User: The target is a DUF2846 domain-containing protein from Shewanella: MGKFIPKSGAESRIYVYRNSFAGQALKKNIYINGNLIGESANKVYFYKEVDPGEQKLSTESEFSENDLTVKTEGGKNYFFEQYIKMGVFVGGAGLKAVSDTEGMKNVQECKLAK
The starting design is a 69-residue minibinder: SKEIEKLFRQLITLYEYVITTYRNVVKAYRNAKAGEPGGEKILKQAIEYFNASIEDFKAQDAKLMKALQ

Modelled complex:
Amino acid sequence: MGKFIPKSGAESRIYVYRNSFAGQALKKNIYINGNLIGESANKVYFYKEVDPGEQKLSTESEFSENDLTVKTEGGKNYFFEQYIKMGVFVGGAGLKAVSDTEGMKNVQECKLAK
Amino acid sequence: SKEIEKLFRQLITLYEYVITTYRNVVKAYRNAKAGEPGGEKILKQAIEYFNASIEDFKAQDAKLMKALQ
Repeated sequence: MGKFIPKSGAESRIYVYRNSFAGQALKKNIYINGNLIGESANKVYFYKEVDPGEQKLSTESEFSENDLTVKTEGGKNYFFEQYIKMGVFVGGAGLKAVSDTEGMKNVQECKLAK
Repeated sequence: SKEIEKLFRQLITLYEYVITTYRNVVKAYRNAKAGEPGGEKILKQAIEYFNASIEDFKAQDAKLMKALQ
């Protein structure tokens, strides 16, 4: 008995990119639903297709909470920026949702991670 | 020019991050010396962020110097 994978238009696509002004040499892990999708670098992006529904995104940040929950719909793209926390004592990284316009612009300035 | 003014403002911002991250290293060192739980890991991270801020500043400074030629 196999697992049906949703077709085009049935899945959500999540993009995560890192396009930092400061902290460019830092590399931080990115997770979706607890699964490591990659280690970030500046000017790098990842994407993953997921079933529609509630998604939990997180980034490596040893001493701060950084979880972001989003509800995604099929056939849509969702964009998230990973940012470096340079101006605080216990530094780290965070994630934030961005508009489609901002996300597409930034992803175009980045390269797909491997 | 507008481009040079932007590079200069960015360099000032990056210098402020160097100062902030350096102060964080000093604070993290004092906390680790005092036996704070997790203090050594925090100190290692503070040093990493300080080194990254130095790299950022150097790269921006090189951009500004090249633009002034």
Where do they meet?

Expert: Two binder helices lie mainly against target loops, around F21 to K28, F63, and I84 to G92. All structures and binding effects here are computed, with no experimental measurements behind them.

User: The first trial is binder edit Q45N. Q45 hydrogen-bonds to the backbone of target G91. What happens?

Expert: The edit is predicted to stabilize the complex, so this becomes the working design. N45 keeps the bond and touches target E62; the shorter amide may fit better.

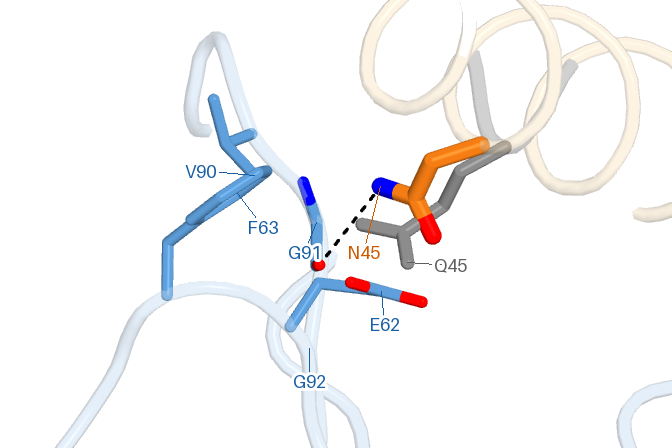
Q45N near target E62 and G91, with the old side chain gray, the new orange and target residues blue. Each close-up shows one of several predicted models, with close polar atoms joined by dashes; the discussion ignores those that don't recur across predictions.

User: What about T21H with G38K? T21 only grazes target M86, and G38 has no lasting contact.

Expert: Together they are predicted to stabilize the complex, and both are kept. H21 rests on target M86 and bonds to the G87 backbone, while K38 just brushes F63. Neither edit is tested alone.

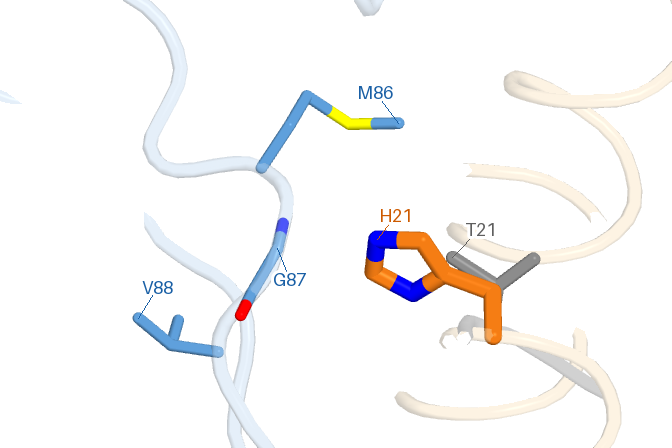
T21H beside target M86 and G87.

User: And K41H with I42F? Both original residues touch target F63, and I42 also meets F89.

Expert: These are predicted to destabilize the complex and are dropped. H41 shifts to target E62, and F42 trades F89 for V90, perhaps disturbing the fit around the target's aromatic rings.

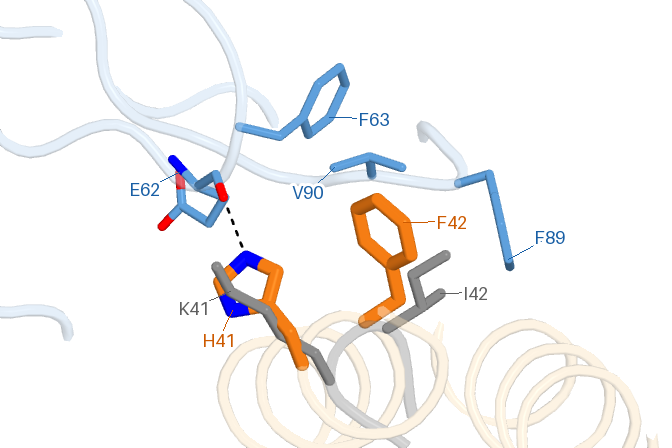
K41H and I42F near target E62, F63 and F89.

User: Binder K27 lies against target F89. What does K27M do?

Expert: Predicted stability is essentially unchanged, so K27 stays. Methionine also meets F89, suggesting this contact needs no charge.

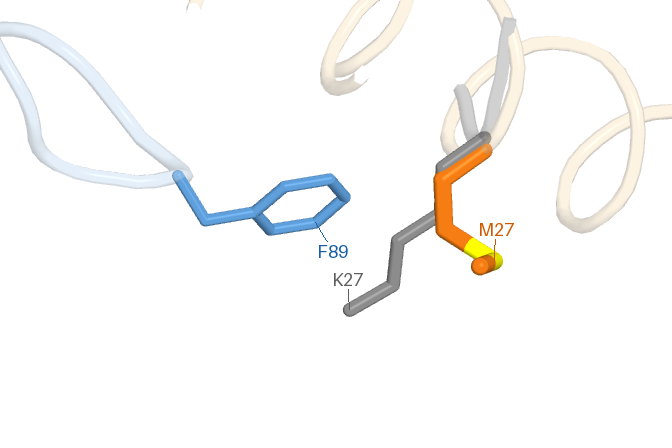
K27M beside target F89.

User: How about A52Y with D56Y? A52 touches target L26; D56 touches A22 and hydrogen-bonds to the G23 and Q24 backbone.

Expert: The pair is predicted to destabilize the complex greatly and is discarded. No reliable pose emerges, so crowding and lost bonds are only possible explanations.

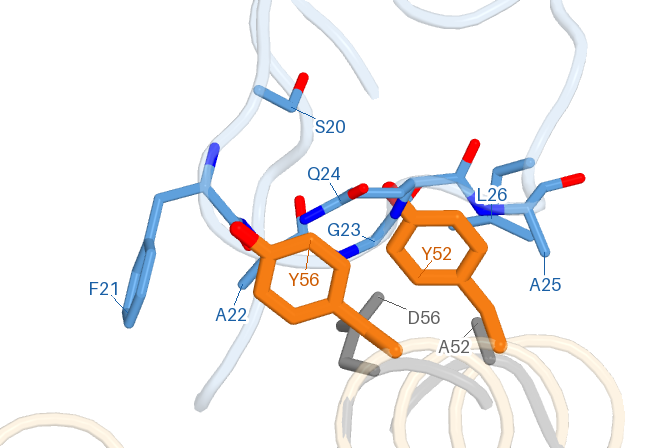
A52Y and D56Y laid onto the earlier pose, near target G23, Q24 and L26.

User: What of N24V with S53W? N24 bonds to the target's V88 backbone and touches F89; S53 skims M86.

Expert: Strong destabilization is predicted, so neither stays. V24 keeps F89 but cannot make the bond. W53 reaches target A22, G23, I84 and M86, while binder H21 loses M86 and G87. The added bulk may displace that loop.

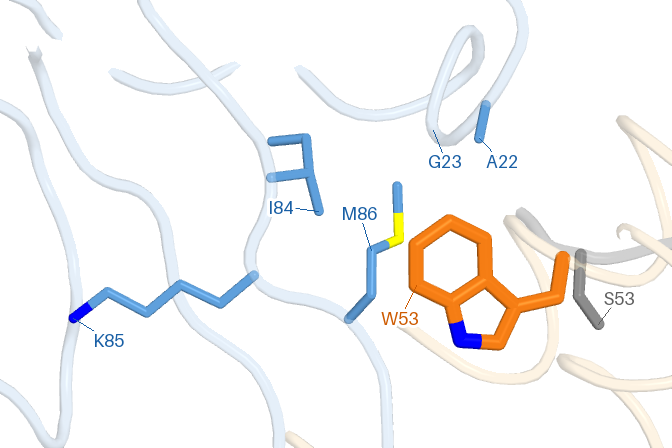
S53W among target A22, G23, I84 and M86.

User: And Y17H with K27R? Y17 covers target A22, M86 and G87, and K27 meets F89.

Expert: The complex is predicted to be about as stable, leaving the working design alone. R27 bonds to the target's F89 backbone while H17 loses A22, so gain and loss may cancel.

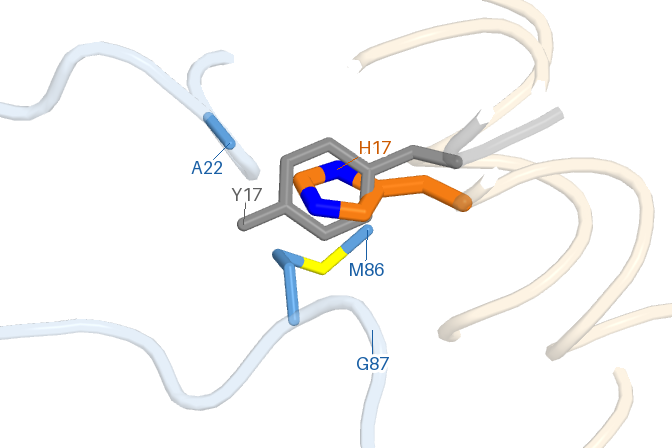
Y17H near target A22, M86 and G87.

User: What if L14Y, I42R, N45R and A52V come together? On the target, L14 touches F21 and A22, I42 touches F63 and F89, N45 meets F63 and G91, and A52 meets L26.

Expert: They are predicted to destabilize the complex severely and are set aside. No dependable pose remains. Long, charged arginines may suit this largely nonpolar patch poorly, but no edit can be singled out.

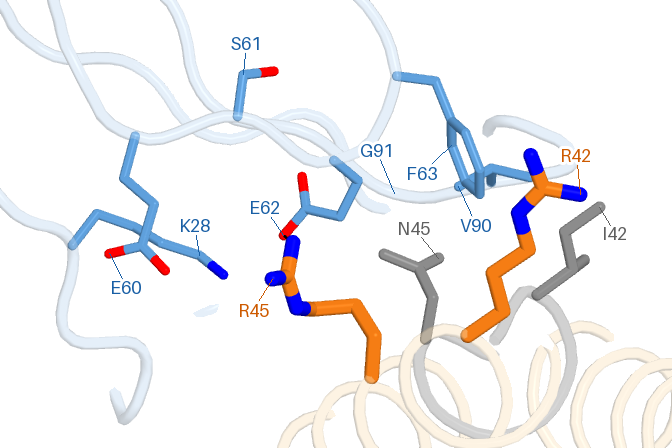
I42R and N45R near target E62, F63 and G91.

User: How do N24S and D56L fare? N24 bonds to the target backbone at V88, and D56 at G23 and Q24.

Expert: Predicted stability falls sharply, and both are dropped. The binder's placement is uncertain, but leucine's side chain cannot hydrogen-bond, and serine may be too short.

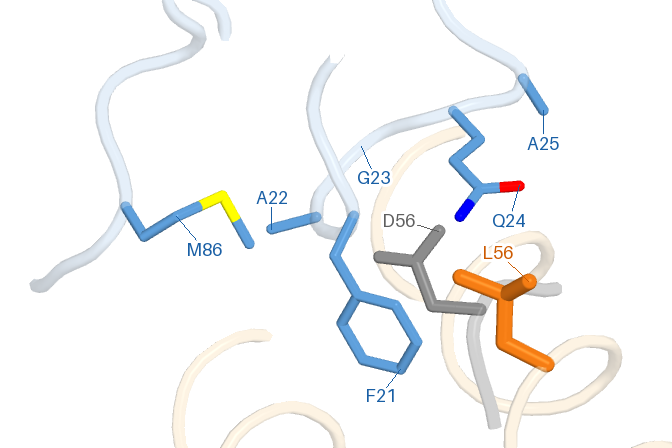
D56L beside target A22, G23 and Q24.

User: And L14V, H21N, A52Q and D56I? The originals contact target F21 and A22, M86 and G87, L26, and A22 through Q24, respectively.

Expert: This set is predicted to greatly destabilize the complex and is not kept. Without a trustworthy pose, contacts cannot explain it, though binder D56 is again replaced.

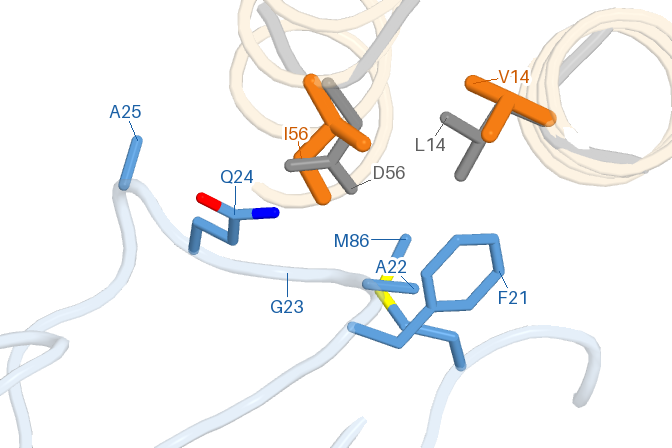
L14V and D56I laid onto the earlier pose, near target F21 through Q24.

User: What does D56Y do alone, where aspartate bonds to target G23 and Q24?

Expert: By itself it is predicted to destabilize the complex severely, so D56 stays. No convincing pose is found. A small carboxylate accepting backbone hydrogen bonds is probably an anchor, consistent with the leucine and isoleucine trials.

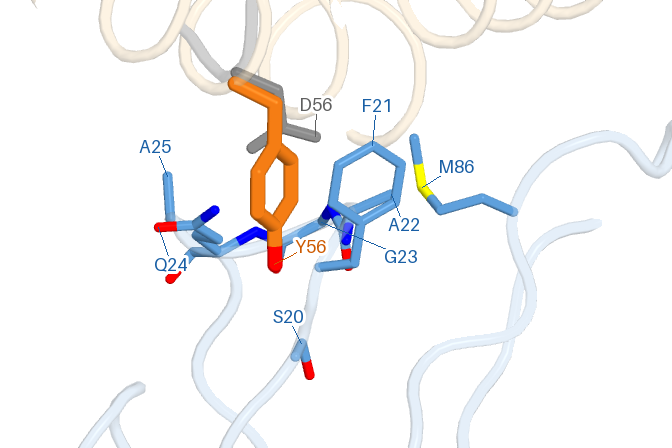
D56Y laid onto the earlier pose, near target G23 and Q24.

User: What about N45D with Y49E? N45 meets target F63 and G91. Y49 nestles against L26, I84, M86, G91 and G92, bonding to K28 and the G92 backbone.

Expert: Little change in stability is predicted, and neither is adopted. D45 sits near the like-charged target E62. However, E49 touches V90 and bonds to the G91 and G92 backbone, and binder K41 forms a salt bridge with E62, possibly offsetting the lost packing.

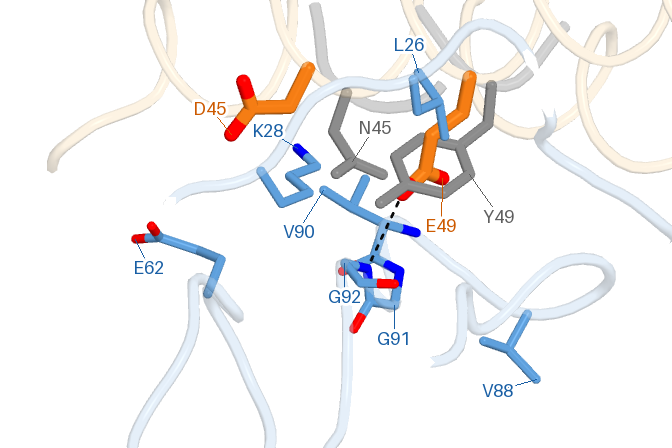
N45D and Y49E near target E62, G91 and G92.

User: And A28R, K41R, Y49A and E55R? Binder A28 touches target F89, K41 touches F63, Y49 the patch around L26 and M86, and E55 touches A25.

Expert: These are predicted to strongly destabilize the complex and are discarded. The pose is unresolved. Alanine at 49 offers neither tyrosine's packing nor glutamate's bonds, though the arginines could also be responsible.

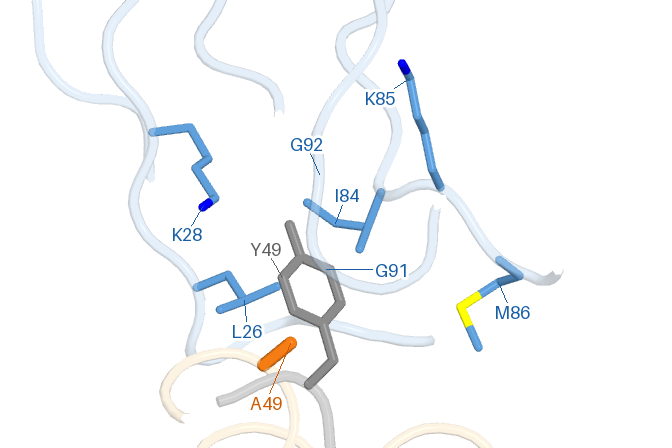
Y49A among target L26, I84 and M86.

User: Binder Y17 rests on target A22, M86 and G87. What does Y17F change?

Expert: It is predicted to leave stability about level, so Y17 remains. Phenylalanine keeps those contacts, suggesting the hydroxyl adds little.

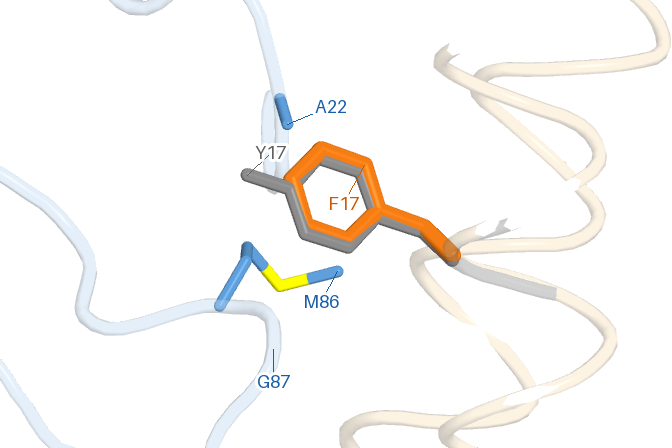
Y17F near target A22, M86 and G87.

User: Suppose Y17F comes with H21G, N45R and I54L? Y17 and H21 both meet target M86 and G87, N45 meets F63 and G91, and I54 has no regular partner.

Expert: A large destabilization is predicted, and the working design stands. F17 keeps its contacts and L54 makes none. G21 loses the target loop, while R45 touches F63 and V90 without bonding to G91. Those lost backbone bonds plausibly matter.

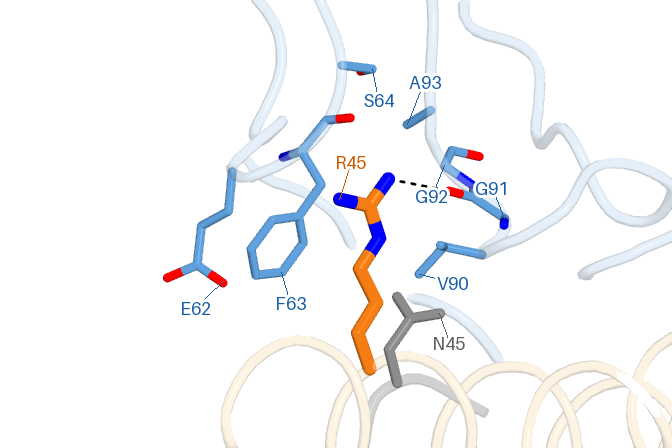
N45R near target F63, V90 and G91.

User: What about T20F, L43Y, Y49F and E55F? T20 touches target G87, L43 nothing consistently, Y49 the patch around L26 and M86, and E55 touches A25.

Expert: This combination is predicted to stabilize the complex and enters the working design. F20 spans target G87 and V88, F49 keeps its packing without the hydrogen bonds, F55 rests on A25, and Y43 makes no lasting contact. Binder H21 moves its backbone bond to target M86. Broader nonpolar contact may help, but no edit is isolated.

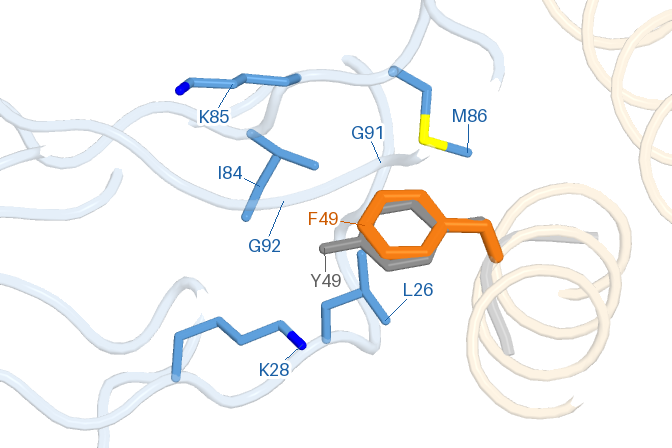
Y49F among target L26, I84, M86 and G92.

User: Which design is best overall?

Expert: The one carrying T20F, T21H, G38K, L43Y, Q45N, Y49F and E55F: SKEIEKLFRQLITLYEYVIFHYRNVVKAYRNAKAGEPKGEKIYKNAIEFFNASIFDFKAQDAKLMKALQ
Its interface is confidently modelled, and its complex is predicted to be far more stable than the starting one.

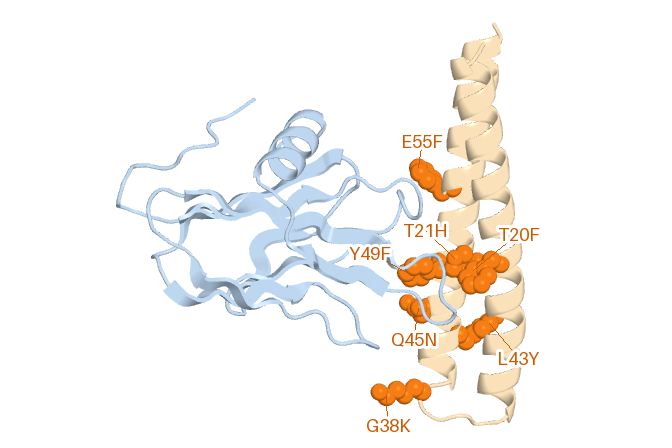
The final complex, with the target pale blue, the binder pale orange and changed side chains as orange spheres.

User: What does this target want from a binder?

Expert: The predictions favor compact polar side chains that bond to its backbone: binder D56 most clearly, along with N45 and, on evidence from combined edits, H21 and N24.

Around these, they favor nonpolar packing: binder L14 on target F21, an aromatic ring at 17 on M86, F20 on G87 and V88, I42 between F63 and F89, F49 against L26, I84 and M86, and F55 on A25. Binder positions 17 and 27 tolerate some variety, as does 49 when new polar contacts compensate.

They disfavor bulky or nonpolar replacements for D56, and combinations that remove the other backbone bonds. Enlarging binder positions 42, 52 or 53 and introducing several arginines also look risky, though those edits appear only in combinations.